The starting design is an 88-residue minibinder modelled against carbonyl reductase 1 from Tetrapoda.

Target sequence: MAGVRVAVVTGSNKGLGLAVVRALCRQFQGDVYLTARNPQLGEEAVKTLNNEGLCPLFHQLDINDLKSIRALRDFLKEKYGGLDVLVNNAGIAFKVADTAPFATQAEVTLKTNFFGTRVVSHELLPLIKPNGKCRVMPI

Starting design: GEVYVDLSFYFEGRIMKVFVYYVSEDAEDVEDLIPVEVEFFADEEELLYRIRFEVEEELGLYAIVFLYVDEDGDEGVQPMFLLFRRRR

Computed backbone of the complex, before any changes:
Amino acid sequence: MAGVRVAVVTGSNKGLGLAVVRALCRQFQGDVYLTARNPQLGEEAVKTLNNEGLCPLFHQLDINDLKSIRALRDFLKEKYGGLDVLVNNAGIAFKVADTAPFATQAEVTLKTNFFGTRVVSHELLPLIKPNGKCRVMPI
Amino acid sequence: GEVYVDLSFYFEGRIMKVFVYYVSEDAEDVEDLIPVEVEFFADEEELLYRIRFEVEEELGLYAIVFLYVDEDGDEGVQPMFLLFRRRR
Repeated sequence: MAGVRVAVVTGSNKGLGLAVVRALCRQFQGDVYLTARNPQLGEEAVKTLNNEGLCPLFHQLDINDLKSIRALRDFLKEKYGGLDVLVNNAGIAFKVADTAPFATQAEVTLKTNFFGTRVVSHELLPLIKPNGKCRVMPI
Repeated sequence: GEVYVDLSFYFEGRIMKVFVYYVSEDAEDVEDLIPVEVEFFADEEELLYRIRFEVEEELGLYAIVFLYVDEDGDEGVQPMFLLFRRRR
């Protein structure tokens, strides 16, 4: 259905990615996809949110596997005609040097992870549909 | 009027700091990122957090970096890239 909006959060079976899925389920008008490389862990995370009264959907995704990324792309195109919001949550924890300022830690982390996440963004960018508002979550 | 990203969420851990950067299409290194002023609110008793920042670009790619301590006491740095398109 052309009227159904869709948001996807990569790497979202735990941690901050899961927190974002939870928030979107409450505030985003549309379907929200939780993703994980391991489908079992993804479905467990969905059940956790179901126990909270939330209804995320699940799709497998390995951001290091081009075939997996393209499967998601084709799924989104077929079911939704595109994608409204992408939250690419790079799942790599970065070791933090004790002496480095927080801003430096942020910059080093971005430099380390920037190339690792570009493939997902590049493959999904053509699907990004204009939104009626510029926020990713309804208030 | 002004348009904002306004994200409120629960997280089982302590978020110490948040940075936001605008990522232009031609950005190839961290020096190319444009810092964005972010409002960060934490209620550590309820583990509720809120970030808010203004959006000015039609196609929005933003890097949001969380510095945190997880529920096991381990420190981490988590980048998150937000991509959406603003309607005119």

The binder's sixth strand runs alongside a target strand, with backbone hydrogen bonds from binder Phe81 to target Asn88 and from binder Leu83 to target Leu86. Binder Phe11, Phe66, Tyr68 and Met80 gather around target Leu16, while binder Phe19, Tyr21, Val65 and Leu67 cover the target helix bearing Phe102, Ala106 and Leu110.

All structures and binding outcomes here are computed from a model of the interface, not measured. Each trial alters the reference, the best binder so far, and is compared with it.

## Trial 1: Position 76

The first substitution puts tyrosine in place of Gly76, a sixth-strand residue with no stable target contact. The variant is predicted to be a better binder and becomes the reference. Tyr76 rests against target Ala93 and Lys95, and binder Glu75 gains a backbone hydrogen bond with target Val96. Replacing a flexible glycine may steady the strand.

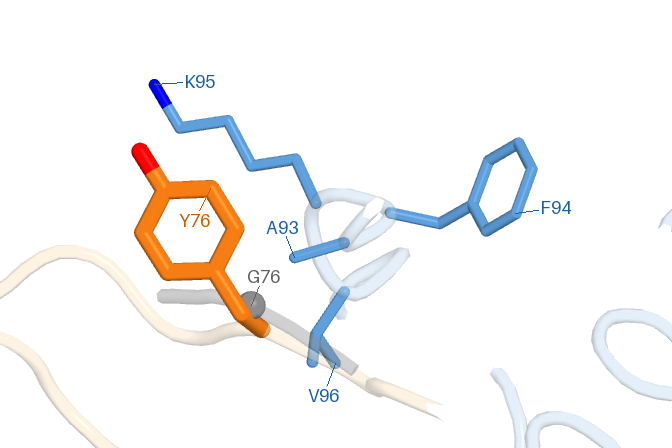
Tyrosine (orange) in place of Gly76 (gray), with target Ala93, Phe94, Lys95 and Val96 in blue. Throughout, dashed lines are the polar contacts of just the one model drawn; the description keeps to bonds found in a majority of the models.

## Trial 2: Position 85

Proline goes in place of Arg85, which touches target Pro130 and hydrogen-bonds to the backbone of target Asn131. Upon this substitution, the complex is predicted to form less readily. Proline trades those contacts for one with target Ile128, suggesting that this end of the sixth strand fits the target loop less well.

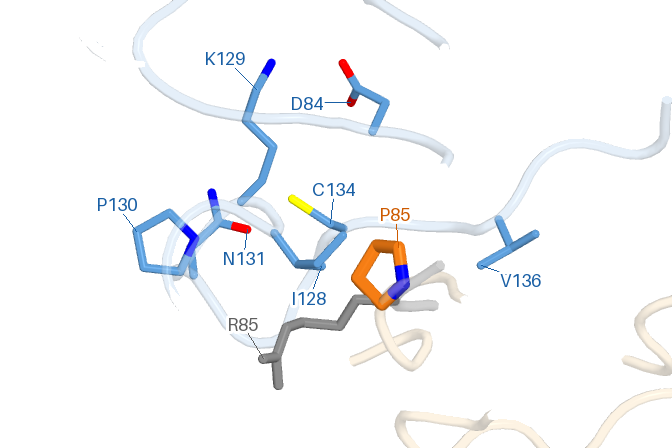
Proline in place of Arg85, near target Ile128, Pro130 and Asn131.

## Trial 3: Position 8

Alanine goes in place of Ser8, a first-strand residue that grazes target Ala23 and Ile139. With this change, the binder is expected to bind as before, so the reference stands. Alanine only brushes target Ala23 and Gln27, and probably neither side chain contributes much.

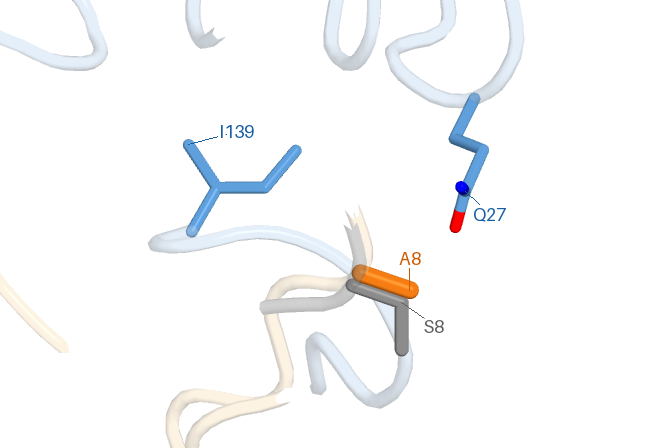
Alanine in place of Ser8, with target Gln27 and Ile139.

## Trial 4: Position 59

The fifth strand takes alanine in place of Leu59, which leans on target Leu125. The variant is predicted to be as good a binder as the reference, which is kept. Alanine has no lasting contact, so the leucine's packing may be dispensable, or offset by gains such as binder Ala63 meeting target Leu110.

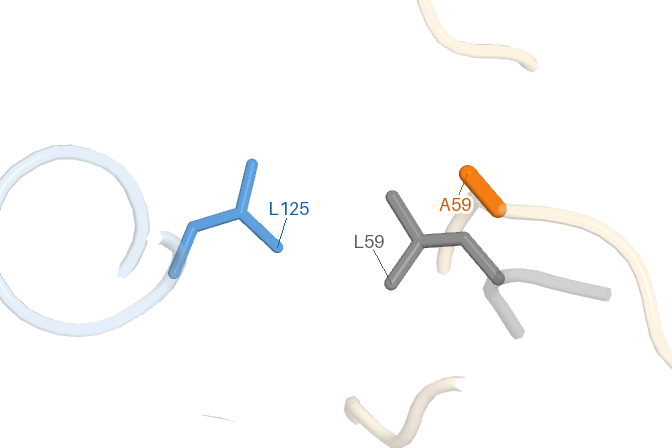
Alanine in place of Leu59, with target Leu125.

## Trial 5: Positions 67 and 84

This trial puts tyrosine in place of Leu67, which contacts target Phe102, and methionine in place of Phe84, which skims target Asp84, Ile128, Asn131 and Cys134. The complex is predicted to form as readily, and neither substitution is kept. Tyrosine still meets target Phe102 and methionine remains peripheral, which probably explains the tie.

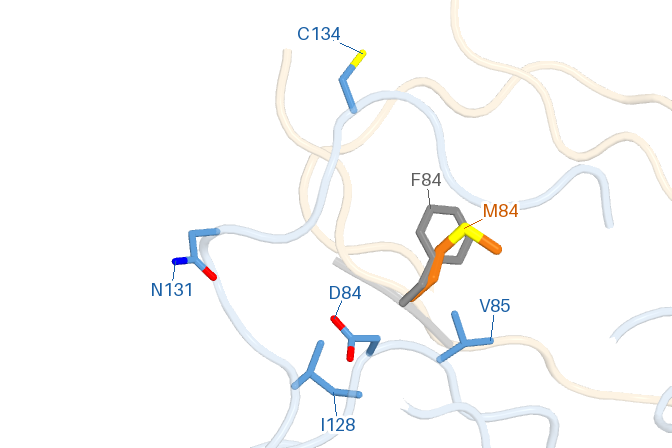
Methionine in place of Phe84, near target Asp84, Val85 and Ile128.

## Trial 6: Positions 79 and 85

Glutamate goes in place of Pro79, which lies against target Thr109 and Asn113, and lysine in place of Arg85, the partner of target Pro130 and Asn131. With both changes, the binder is expected to bind as before, and the reference stays. Lysine preserves the arginine's contacts, while glutamate adds hydrogen bonds to target Asn113 and the Ala90 backbone. The cost of partly burying a charge may cancel that gain.

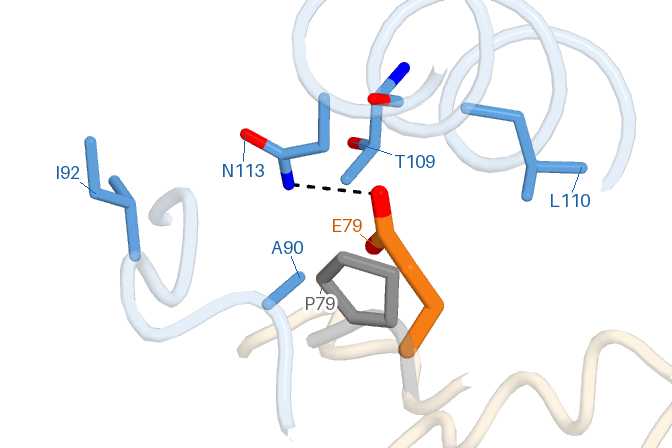
Glutamate in place of Pro79, near target Ala90, Thr109, Leu110 and Asn113.

## Trial 7: Position 76

Serine goes in place of Tyr76, which rests on target Ala93 and Lys95. The variant is predicted to bind as well as the reference, which retains tyrosine. Serine merely grazes target Phe94, and the backbone bond to target Val96 disappears. The earlier gain may therefore owe more to removing glycine than to the ring's contacts.

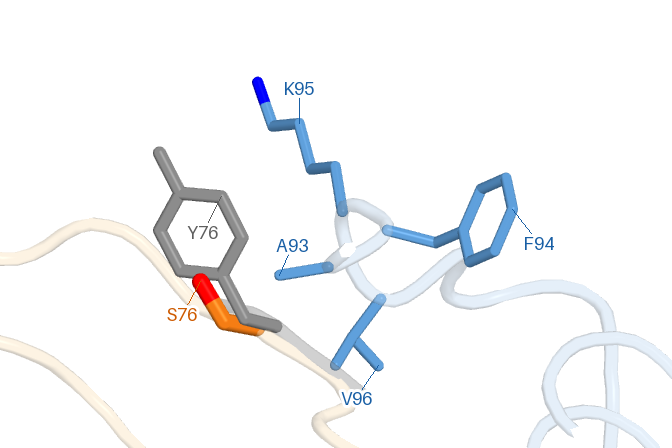
Serine in place of Tyr76, with target Ala93 through Val96.

## Trial 8: Position 66

The fifth strand takes valine in place of Phe66, a neighbor of target Leu16. Upon this substitution, the modelled complex forms as readily, leaving the reference unchanged. Valine still reaches that leucine, so a smaller hydrophobic group appears sufficient.

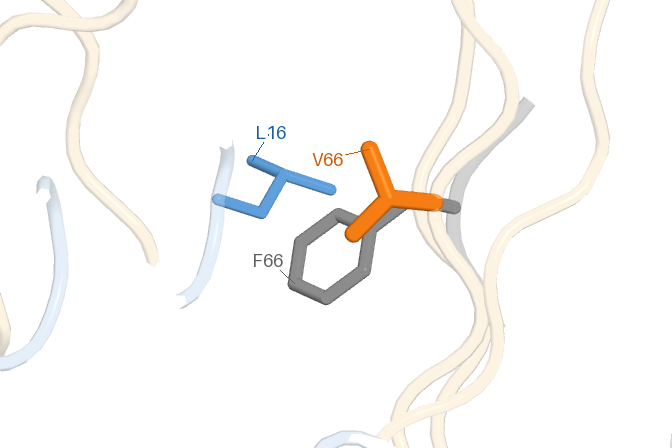
Valine in place of Phe66, with target Leu16.

## Trial 9: Position 85

Valine goes in place of Arg85, which engages target Pro130 and Asn131. Once it carries valine, the binder is predicted to bind more loosely. Both contacts give way to a backbone hydrogen bond with target Asp84. Like proline, and unlike lysine, valine may be too short to reach target Pro130.

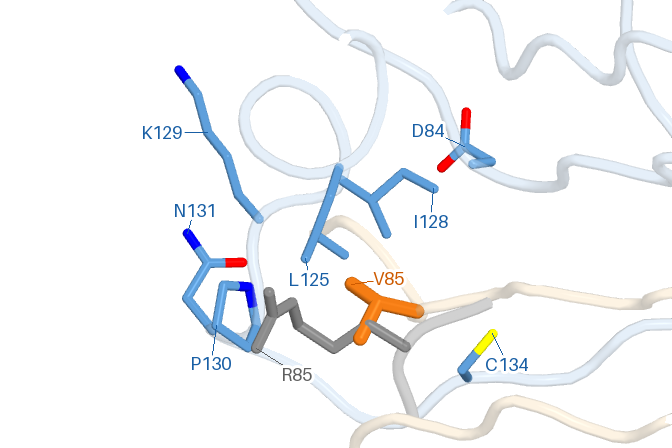
Valine in place of Arg85, near target Asp84, Pro130 and Asn131.

## Trial 10: Position 9

The first strand takes arginine in place of Phe9, which lightly touches target Leu16, Ala19 and Ala23. The variant is predicted to be a worse binder than the reference. Arginine finds no stable partner, although binder Tyr10 now meets target Arg22. A charge probably suits this nonpolar helix face poorly.

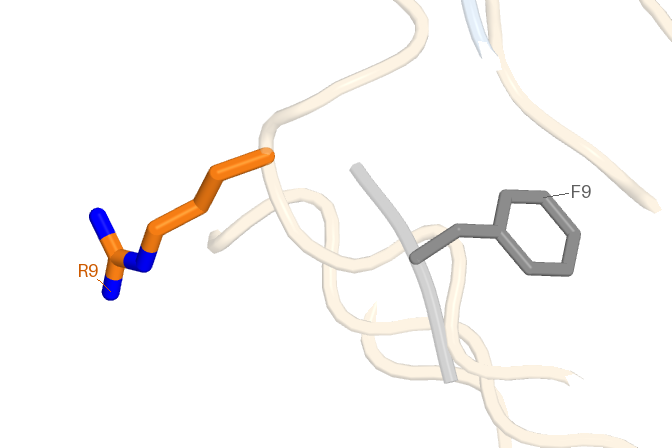
Arginine in place of Phe9, with the old binder overlaid on the new pose and no target residue close enough to draw.

## Trial 11: Position 76

Arginine goes in place of Tyr76, which contacts target Ala93 and Lys95. Upon this substitution, the complex is predicted to form more readily, and the variant becomes the reference. Arginine keeps only the Ala93 contact. Binder Ala63 and Leu67 regain target Leu110 and Gln105, respectively, while binder Glu75 loses target Val96. These mixed changes do not clearly explain the gain.

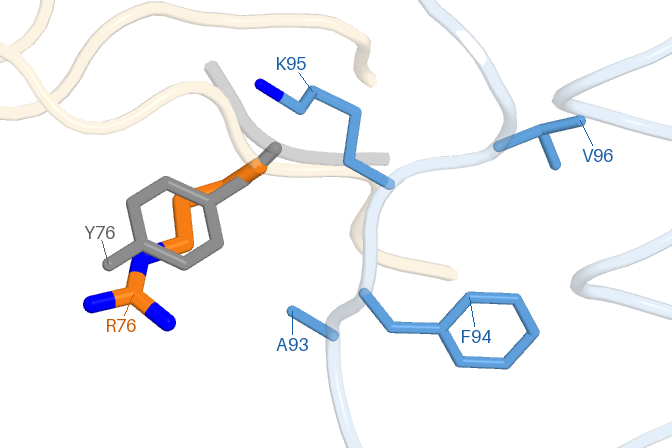
Arginine in place of Tyr76, with target Ala93 through Val96.

## Trial 12: Position 7

Lysine goes in place of Leu7, which sits in the first strand against target Ala23 and Ile139. With this change, the binder is expected to bind more loosely. Lysine keeps Ile139 and hydrogen-bonds to its backbone but loses Ala23, and binder Asp6 loses its backbone bond with target Met137. The new bond apparently fails to repay these losses.

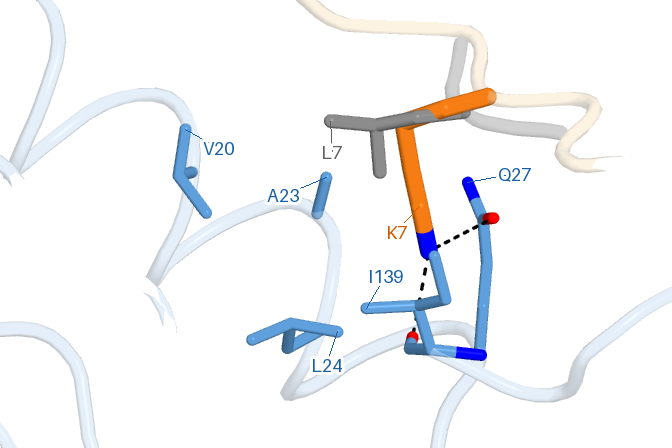
Lysine in place of Leu7, near target Val20, Ala23 and Ile139.

## Trial 13: Position 87

Leucine goes in place of Arg87, a residue in the binder's tail whose backbone bonds to that of target Asn131. The variant is predicted to be as good a binder as the reference and is set aside. Leucine keeps the bond and adds packing with target Asn131 and Gly132, so the side chain seems to matter little.

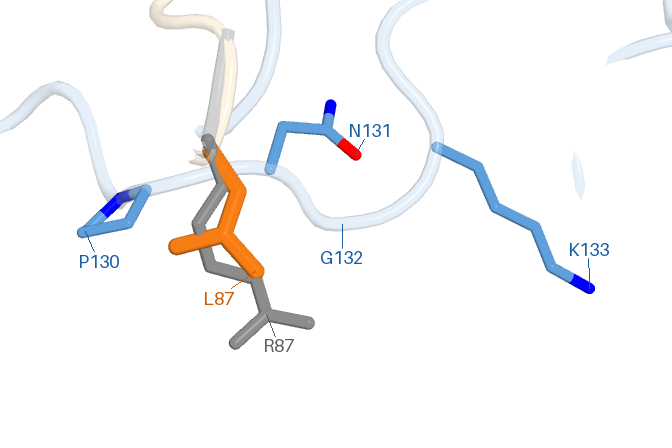
Leucine in place of Arg87, with target Pro130 through Lys133.

## Trial 14: Position 61

The fifth strand takes tryptophan in place of Leu61, which makes no consistent target contact. The complex is predicted to form more readily, and Trp61 joins the reference. Tryptophan lies against target Ser121, its large ring probably spanning a gap to the helix that leucine cannot.

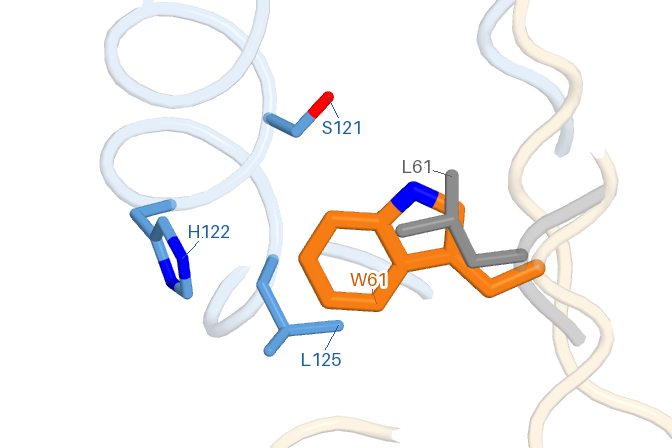
Tryptophan in place of Leu61, with target Ser121, His122 and Leu125.

## Trial 15: Position 19

Tyrosine goes in place of Phe19, a second-strand residue covering target Phe102, Ala103 and Ala106. With tyrosine, the binder is expected to bind as before, and phenylalanine stays. The ring keeps all three contacts and gains a hydrogen bond to the Ala103 backbone, which may simply replace a bond to water.

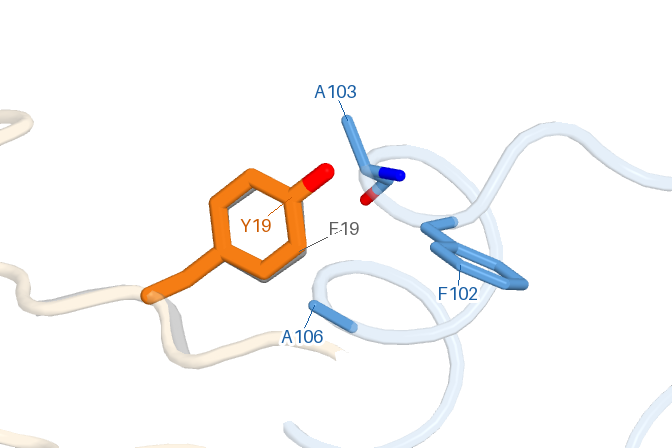
Tyrosine in place of Phe19, with target Phe102, Ala103 and Ala106.

## Trial 16: Positions 75 and 85

Arginine goes in place of Glu75, which lies near the like-charged target Asp98, and tyrosine in place of Arg85, which meets target Pro130 and Asn131. The variant is predicted to match the reference as a binder and is not retained. Arg75 touches target Asp98 and forms a backbone bond with target Val96. Tyr85 keeps Pro130 but loses the Asn131 bond. The two effects may cancel, or both may be small.

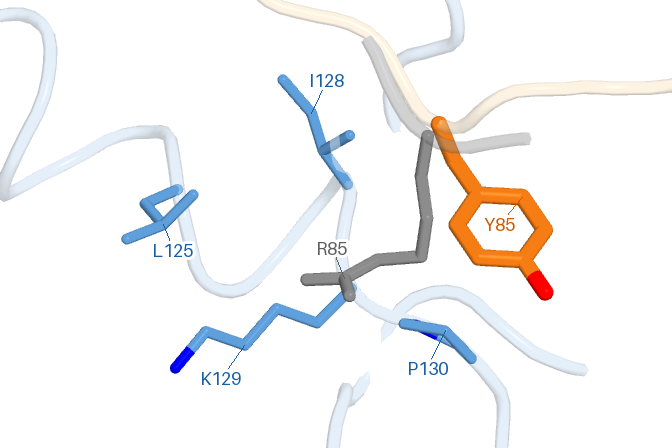
Tyrosine in place of Arg85, near target Ile128, Lys129 and Pro130.

## Trial 17: Position 77

Isoleucine goes in place of Val77, which pairs with the backbone of target Phe94 and touches target Gln105 and Thr109. Upon this substitution, the modelled complex forms as readily, so valine remains. Isoleucine also reaches target Val96, Phe102 and Ala106, but valine apparently fills the site well enough.

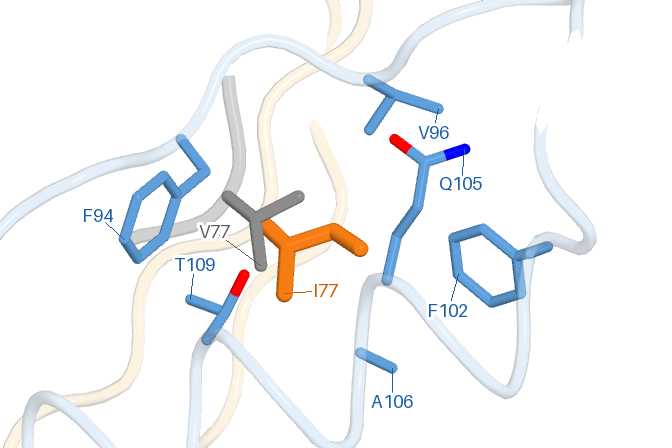
Isoleucine in place of Val77, near target Phe94, Phe102, Gln105 and Thr109.

## Trial 18: Positions 78 and 83

Asparagine goes in place of Gln78, which touches target Leu16 and Ala93 and hydrogen-bonds to target Asn89. Alongside it comes isoleucine in place of Leu83, which contacts target Leu86, Ser121, Leu125 and Ile128. With both changes, the binder is predicted to bind more tightly and becomes the reference.

Asparagine keeps the glutamine's contacts, while isoleucine cedes target Leu125 to binder Trp61. Binder Asp29 also gains a salt bridge with target Lys111. A less flexible amide or a strand-favoring branched side chain could help, but neither substitution can be credited alone.

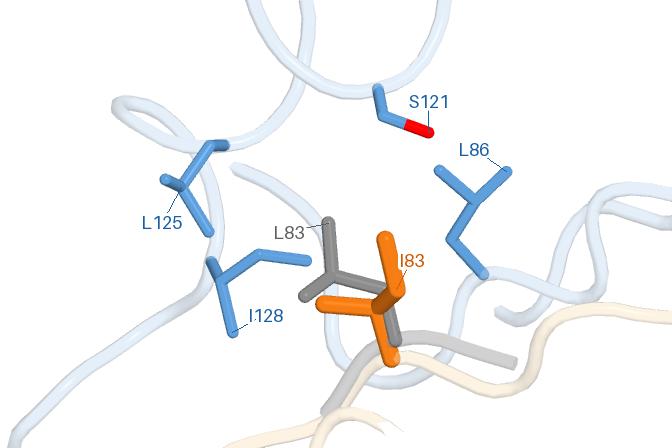
Isoleucine in place of Leu83, with target Leu86, Ser121, Leu125 and Ile128.

## Trial 19: Position 80

Tyrosine goes in place of Met80, which nestles among target Leu16, Val20, Val87 and Asn89. The variant is predicted to be a far worse binder than the reference. Tyrosine hydrogen-bonds to target Asn89 and the Gly17 backbone but loses Val20, and nearby binder Val77 and Phe81 lose some packing. The rigid, polar ring probably fits poorly where methionine can flex.

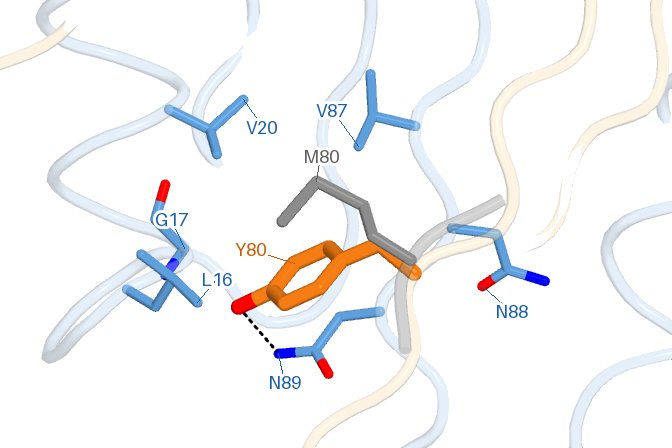
Tyrosine in place of Met80, among target Leu16, Gly17, Val20, Val87 and Asn89.

## The final design

The best design is that of trial 18, carrying Trp61, Arg76, Asn78 and Ile83. It is predicted to bind far better than the start, and its interface is modelled with confidence.

Final design: GEVYVDLSFYFEGRIMKVFVYYVSEDAEDVEDLIPVEVEFFADEEELLYRIRFEVEEELGWYAIVFLYVDEDGDERVNPMFLIFRRRR

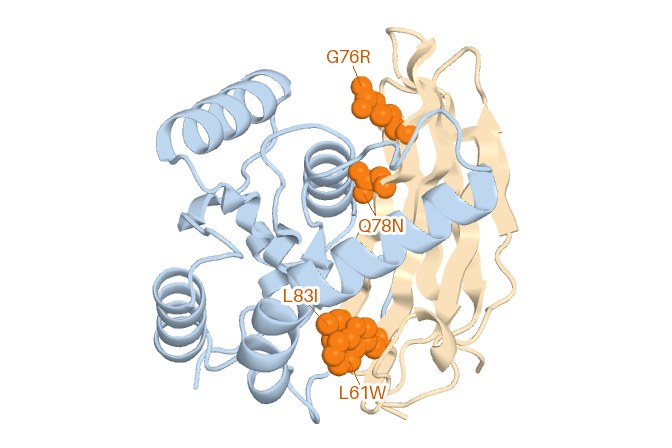
The final complex, with the target pale blue, the binder pale orange and the side chains that differ from the start as orange spheres.

The predictions favor a binder whose sixth strand pairs with the target backbone, joining binder positions 77, 81 and 83 to target Phe94, Asn88 and Leu86. Hydrophobic side chains flank this pairing, with binder Phe11, Phe66, Tyr68 and a flexible Met80 around target Leu16, and binder Tyr21, Val65 and Phe81 on target Leu110.

They also favor a large aromatic at binder position 61, arginine at 76 and, taken together, asparagine at 78 and isoleucine at 83. Position 85 appears to need a side chain long enough to meet target Pro130. They disfavor glycine at 76, proline or valine at 85, positive charges in place of the hydrophobic residues at 7 and 9, and above all tyrosine at 80. Added contacts or hydrogen bonds alone do not reliably improve predicted binding.